# Tuning a nanobody against a Bacillota methyltransferase

Target methyltransferase (possibly a single domain): MCNPPYFAEGSGRASESMAVARSETGCTLAEVVAAAAWCLRTGGAFCLVHRPERLAELLSLMVGAGLEPKRLRLVQHRLEKPPSLVLVEGRKGARPGLEVLPALILTGPDGQDTAEVRRIYHREEN

Starting nanobody: DVQLVESGGGLVQPGGSLRLSCAASESISRLTAMAWYRQGPGEQRELVAVIFPLDVIKYADSVKGRFTISRDNAKNMVYLLMSNLRPEDTAVYYCNRYAWGPWGQGTQVTVSS

Folding the sequences together gives this model.
């Protein structure tokens, strides 16, 4: 199960999912989504990280595979920069109802990690 | 409201073949995962095969190499070609959207010597 604060890095599976989702030499996005849907029990959740420009395709594939998108979060390096990643949590067999979360901003105007990023790292270390 | 009707079942000897058909009342998008399930006597319904969006296919281990799922969107049909049938394949077979609720009547397949 993917931890909401970490969508991309909540488990070792999140790192594997990120690599596959970004790989042009590995599996296609359709194959990744199919594999996730196949392996999950009903009600099971899966988090996938991908490039924002592929978001529409990702959502379409997830819906079609019975992996209903439930939460979405954009990740960007700085407040004024466009998102560099999108995090999508899907739940097998769930009804429609996507929640779009506030974006995760990695770096503040002072060049330091944002308070939220620092909290994420502190939680992971403990 | 898409209605799905299964057909093509019957009595067959071990080692034989059957092709099951699933007729949809209207067109089904290639982006909609479609599946075959089966339920043997006194057993829980189990997943047999799924054709996922863009024709990514998965099979249960028990049927891999013997069964082939396919679809024909022009005819609103989903198929299950079953080869080298065994007595343990005896079941009512159901077609449905993957991970979806209501079930049709299914089609009976009986493999008997």
């Amino acid at each position: 199960m993917c931890n909401p604060p970490y969508f991309a890095e909540g488990s070792g599976r999140a790192s594997e999912s990120m690599a596959v989702a970004r790989s042009e030499t590995g599996c296609t996005l359709a194959e990744v989504v199919a594999a996730a849907a196949w392996c999950l029990r009903t009600g099971g959740a899966f988090c996938l990280v991908h490039r924002p420009e592929r978001l529409a395709e990702l959502l379409s594939l997830m819906v079609g595979a019975g992996l209903e998108p439930k939460r979405l979060r954009l990740v960007q390096h700085r407040l004024e920069k466009p998102p560099s990643l999108v995090l999508v949590e899907g739940r097998k067999g769930a009804r429609p109802g996507l929640e779009v979360l506030p974006a995760l901003i990695l770096t503040g105007p002072d060049g330091q990690d944002t308070a939220e990023v620092r909290r994420i790292y502190h939680r992971e270390e403990n | 409201d898409v209605q799905l009707v299964e057909s093509g079942g019957g009595l067959v000897q071990p080692g034989g073949s059957l092709r099951l058909s699933c007729a949809a009342s209207e067109s089904i998008s290639r982006l909609t995962a479609m599946a075959w399930y089966r339920q043997g006597p006194g057993e829980q319904r189990e997943l047999v095969a799924v054709i996922f969006p863009l024709d990514v296919i998965k099979y249960a281990d028990s049927v891999k190499g013997r069964f082939t799922i396919s679809r024909d969107n022009a005819k609103n049909m989903v198929y299950l070609l079953m080869s080298n049938l065994r007595p343990e394949d005896t079941a009512v077979y159901y077609c449905n959207r993957y991970a979806w609720g209501p079930w049709g009547q299914g089609t009976q397949v009986t493999v008997s010597s």

The site was a largely helical patch on the target, where alanines and G64 lay among the bulkier W38 and L61, with K92 on a nearby strand. Every structure and binding outcome here was computed, and none was measured. Numbering runs sequentially along each chain and follows no antibody scheme.

In the starting model, the binder's CDR2 covered the helices: F52 lay against target A34, A37, W38 and A65, flanked by binder P53, L54 and V56. Binder L47, V50 and K58 also leaned on target W38. From CDR1, binder A33 made a backbone-to-backbone hydrogen bond with target G64, and from CDR3, binder Y98 reached target A37 and K92. This design was the first reference, meaning the best so far, on which each variant was built.

## 1. L31G, F52D and Y59F

The variant with L to G at position 31, F to D at position 52 and Y to F at position 59 was predicted to bind the target far worse. Binder L31 in CDR1 and Y59 in CDR2 had only grazed the target, whereas F52 had covered a nonpolar patch. No reliable pose emerged afterward. The cost of burying a carboxylate there is a plausible cause, though the changes were not separated.

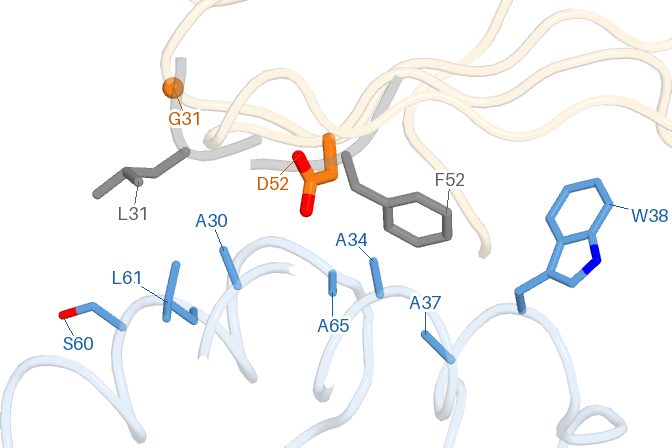
F52D and L31G overlaid on the reference pose, with old side chains gray, new ones orange, and target residues including A34, W38 and L61 blue. In every panel, a dashed line is a polar contact in that particular model; the discussion ignores those that don't recur across predictions.

## 2. T32N, F52N and Y59I

With T to N at position 32, F to N at position 52 and Y to I at position 59, predicted affinity moved sharply downward. Binder T32 in CDR1 had merely brushed target G64, so suspicion again fell on position 52. Asparagine is uncharged, but it is a small, polar substitute for a phenyl ring. The binder could not be placed with confidence.

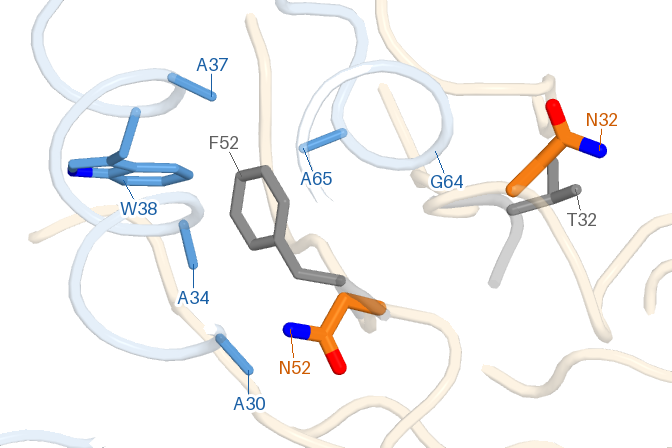
F52N and T32N overlaid on the reference pose near target A34, A37, W38 and G64.

## 3. Y98L

Changing Y to L at position 98 was expected to weaken the complex greatly. This CDR3 tyrosine had rested against target A37 and K92, hydrogen bonding to the A37 backbone and to K92. Leucine offers neither the hydroxyl nor the ring's reach, and it gave no dependable pose. As a lone change, it showed that binder Y98 mattered, without revealing which feature mattered more.

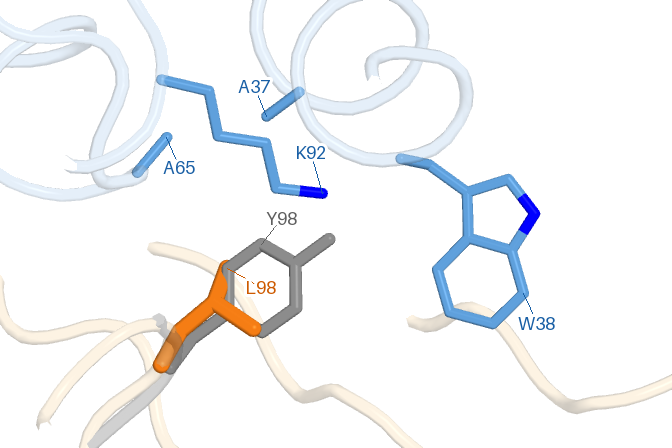
Y98L overlaid on the reference pose beside target A37, W38, A65 and K92.

## 4. L31P, F52K and Y59F

Following L to P at position 31, F to K at position 52 and Y to F at position 59, the modelled complex was far less stable. No convincing arrangement remained. Lysine would have brought a charge onto the nonpolar surface that binder F52 had covered, and proline may also have distorted CDR1.

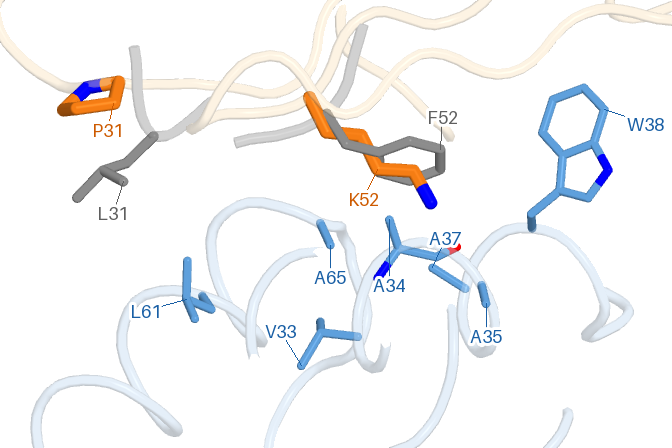
F52K and L31P overlaid on the reference pose near target A34, W38, L61 and A65.

## 5. T32Y, Y98V and A99E

After T to Y at position 32, Y to V at position 98 and A to E at position 99, the binder was predicted to bind much more loosely. Binder A99 in CDR3 had made no consistent contact, and the new contacts were too uncertain to read. Valine cannot supply the hydrogen bonds of binder Y98, so given variant 3, that loss may have been enough.

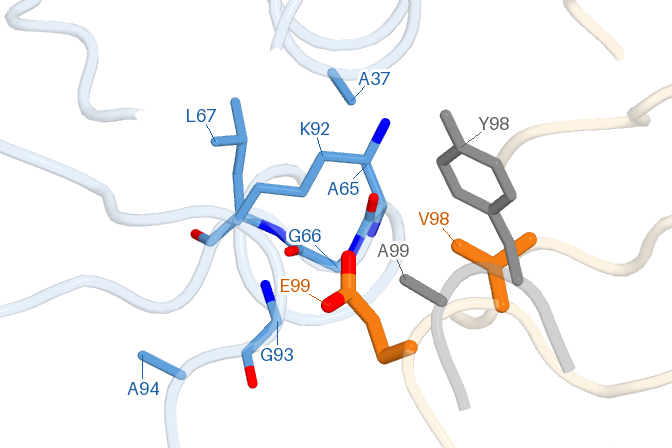
Y98V and A99E overlaid on the reference pose near target A37, G66, K92 and G93.

## 6. L31F

Changing L to F at position 31 was roughly neutral for predicted binding. The leucine had skimmed target S60, L61 and G64, while the larger phenylalanine settled against S60 and L61. That closer contact brought no clear benefit, suggesting that this CDR1 position contributed little. The starting design remained the reference.

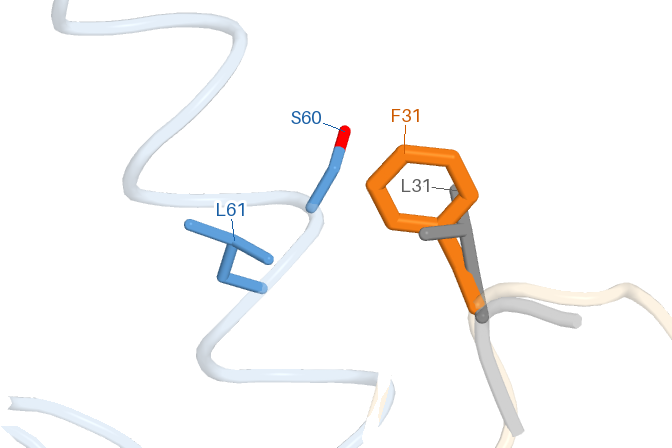
L31F beside target S60 and L61.

## 7. F52W

The variant with F to W at position 52 bound the target far worse in the prediction. Tryptophan kept the aromatic character, yet no trustworthy pose was found. The space among target A34, A37, W38 and A65 probably fitted a phenyl ring too closely to accept an indole, so shape appeared to matter along with hydrophobicity.

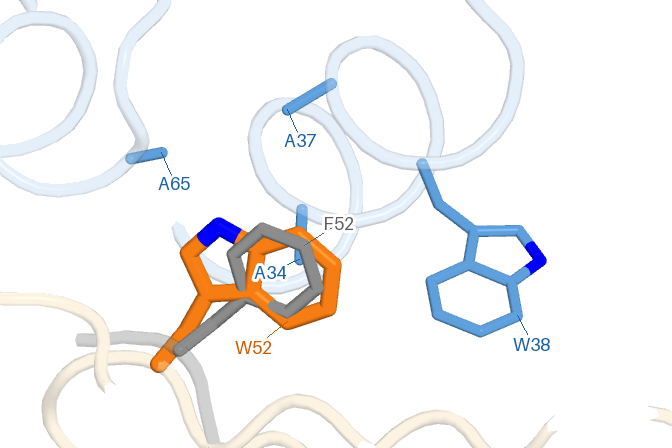
F52W overlaid on the reference pose among target A34, A37, W38 and A65.

## 8. A99Y

With A to Y at position 99, the computed affinity moved upward. Where alanine had found no lasting partner, tyrosine lay against target T42, K92 and G93 and hydrogen bonded to T42. The larger side chain seemed to extend the CDR3 interface onto unused surface. This variant became the reference, carrying Y99 forward.

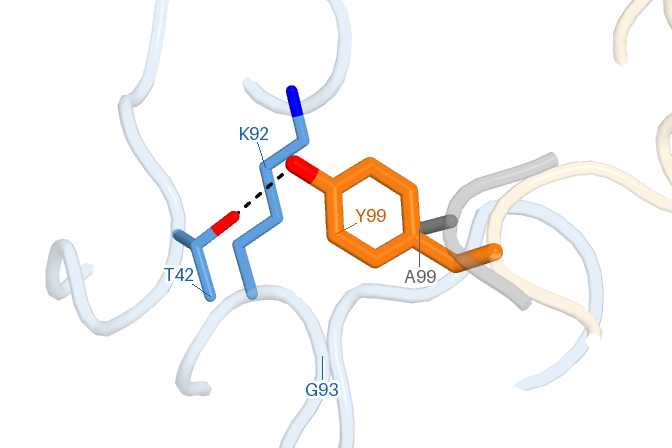
A99Y beside target T42, K92 and G93.

## 9. V56G

Changing V to G at position 56 was expected to weaken the complex severely. This CDR2 valine had sat against target A30, E31 and A34, and without it the model found no secure placement. Glycine removes the side chain and frees the backbone, so both lost packing and a floppier loop could have contributed.

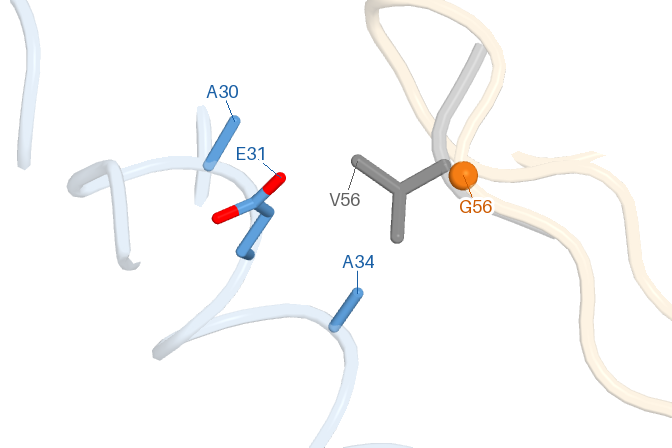
V56G with target A30, E31 and A34.

## 10. L31F, Y59W and Y98W

Following L to F at position 31, Y to W at position 59 and Y to W at position 98, the predicted complex was much less stable. Binder F31 again met target S60 and L61, and binder W59, like the tyrosine before it, hardly reached target W38.

The bigger difference was at binder position 98. The hydrogen bonds to target A37 and K92 gave way to packing against target A65 and a bond to its backbone, and the binder shifted. The new bond apparently did not make up for the old ones, although the other changes may have played a part.

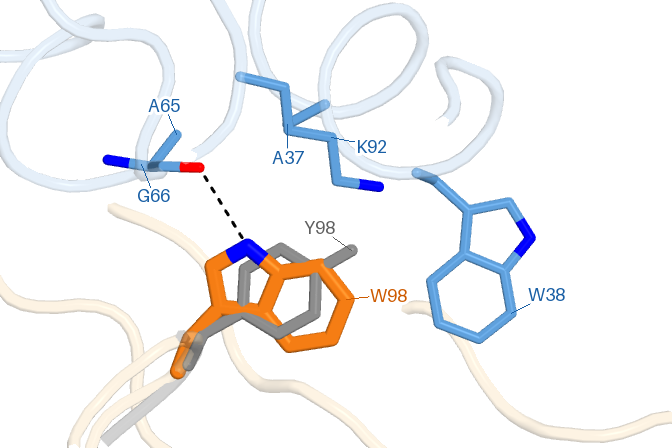
Y98W with target A37, W38, A65, G66 and K92.

## 11. K58W

After K to W at position 58, the binder was expected to bind far more loosely. This CDR2 lysine had lain against target W38, a pairing that suits its long, flexible chain and positive tip. The variant yielded no credible pose, perhaps because a rigid indole could not fit the same space.

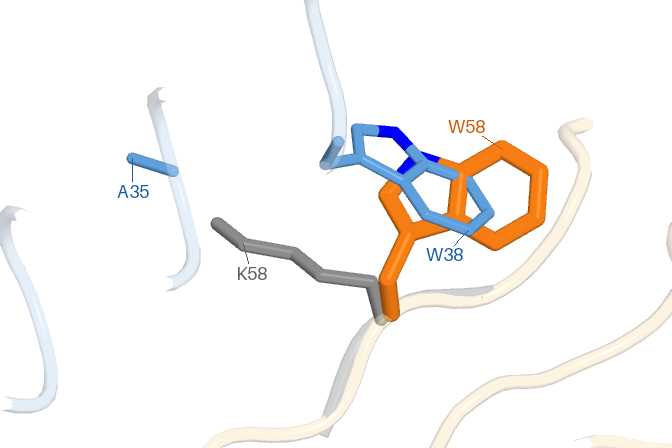
K58W overlaid on the reference pose beside target A35 and W38.

## 12. Y59V

Changing Y to V at position 59 was about neutral for computed binding. Both side chains only grazed target W38, and although binder K58 gained contact with target A35, the change was not kept. The ring at position 59 seemed dispensable, making this position a less likely cause of the earlier losses.

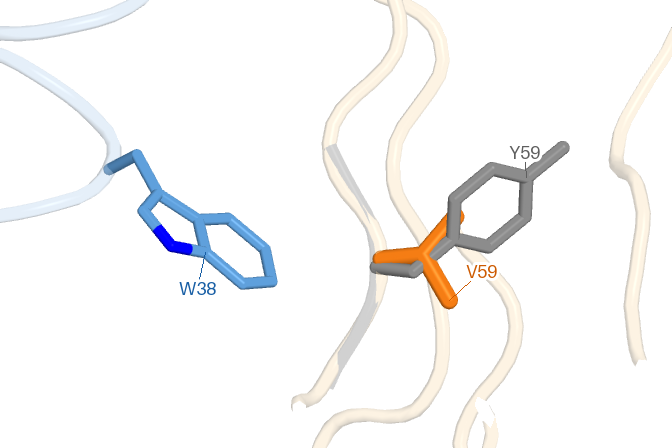
Y59V beside target W38.

## 13. T32I, P53G and Y99F

The variant with T to I at position 32, P to G at position 53 and Y to F at position 99 was predicted to bind far worse. Binder P53 had fitted against target G64 and A65 and probably stiffened CDR2, while phenylalanine at position 99 could not keep the hydrogen bond to target T42. With no settled pose, these losses could not be separated from the CDR1 change.

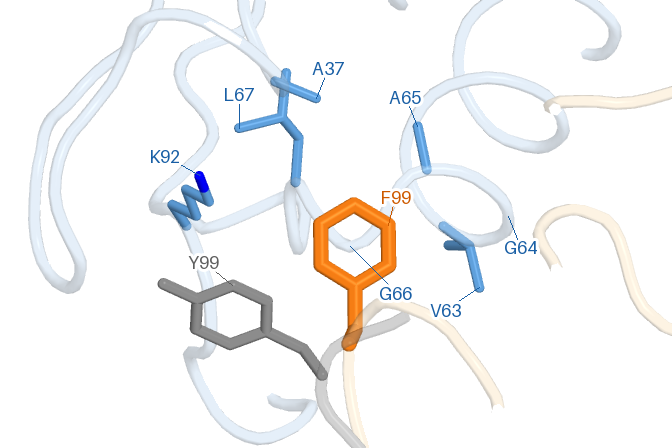
Y99F overlaid on the reference pose near target G64, A65, G66 and K92.

## 14. V50A, Y59L and Y99I

With V to A at position 50, Y to L at position 59 and Y to I at position 99, predicted affinity rose. Binder I99 gave up target T42, kept K92 and G93, and added G66, so the T42 hydrogen bond was not essential in this setting.

In CDR2, binder A50 still touched target W38, and binder L59 remained marginal. Binder K58 gained contact with target A35, as did binder Y98 with target W38. The smaller alanine may have let its neighbors settle around that tryptophan, but no single change could be credited. All three were carried forward in the new reference.

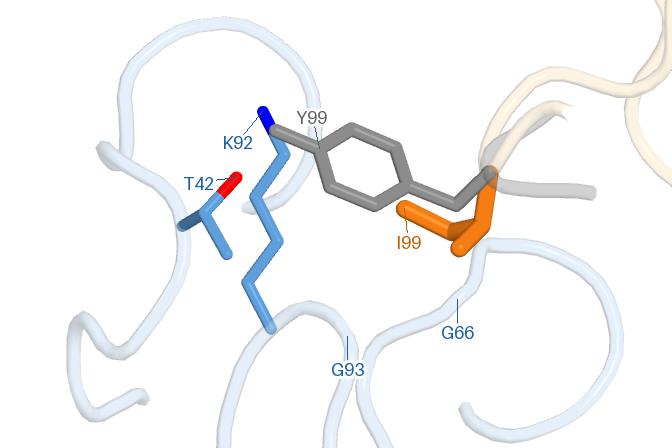
Y99I with target T42, G66, K92 and G93.

## 15. F52Y, P53E and L59D

Together, F to Y at position 52, P to E at position 53 and L to D at position 59 were expected to weaken the complex greatly. Binder F52 and P53 had covered the target surface from A34 and W38 across to G64 and A65, and no clear pose survived their replacement. A hydroxyl and a carboxylate would probably have found few partners there to repay their loss of water.

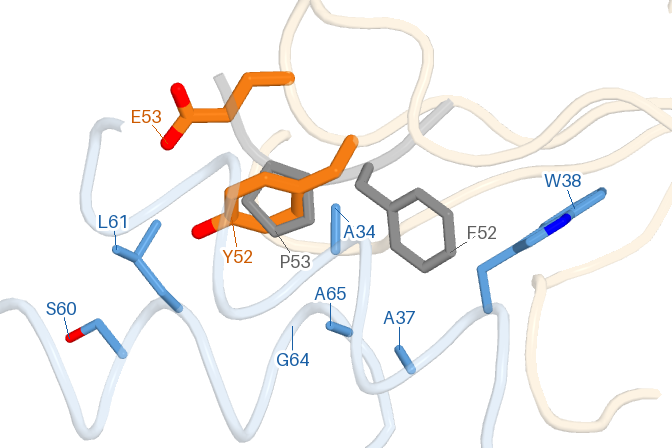
F52Y and P53E overlaid on the reference pose near target A37, W38, G64 and A65.

## 16. K58A, L59A and Y98F

Following K to A at position 58, L to A at position 59 and Y to F at position 98, the modelled complex was far less stable. Alanine removed most of the side chain that had lain against target A35 and W38 from position 58. Phenylalanine lacked the hydroxyl for bonding to target A37 and K92. Either loss could have been responsible, and the pose was too uncertain to tell. The reference stayed unchanged.

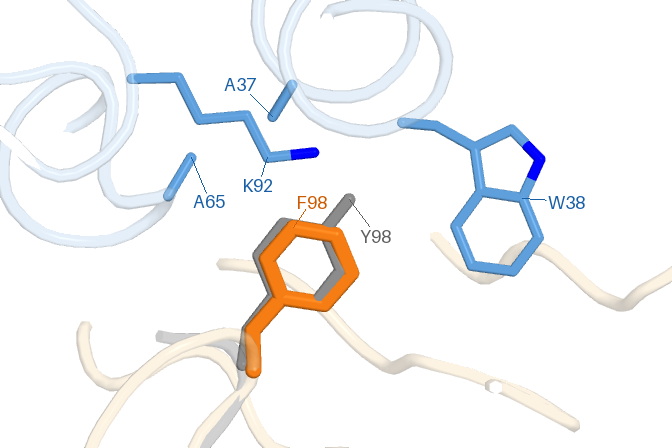
Y98F overlaid on the reference pose beside target A37, W38, A65 and K92.

## The resulting design and its lessons

The best design overall was variant 14: DVQLVESGGGLVQPGGSLRLSCAASESISRLTAMAWYRQGPGEQRELVAAIFPLDVIKLADSVKGRFTISRDNAKNMVYLLMSNLRPEDTAVYYCNRYIWGPWGQGTQVTVSS

It differed from the start by V to A at position 50, Y to L at position 59 and A to I at position 99. It was predicted to bind far better than the starting nanobody, with a confidently modelled interface.

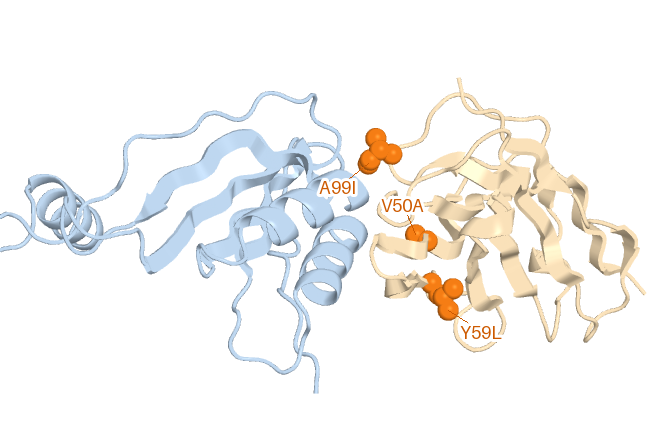
The whole final complex, with the target pale blue, the binder pale orange, and the changed binder side chains A50, L59 and I99 as orange spheres.

The predictions favored a close, mostly nonpolar fit over the target's helices, built around binder F52 and Y98. Position 52 suited phenylalanine, with even tryptophan disfavored, and position 98 suited a tyrosine that could both pack and hydrogen bond. Single changes also supported keeping the compact hydrophobe V56 and the long, flexible K58. Binder P53 was replaced only in combinations, and binder A33, L47 and L54 made contacts but were never varied, so their importance was less certain.

There was room to gain at binder position 99, where the predictions favored a larger side chain reaching target K92 and G93: tyrosine alone, or isoleucine alongside binder A50 and L59. The single changes at binder positions 31 and 59 made little difference. The predictions argued against charged or polar replacements for binder F52, tryptophan at position 52 or 58, glycine at position 56, and giving up Y98.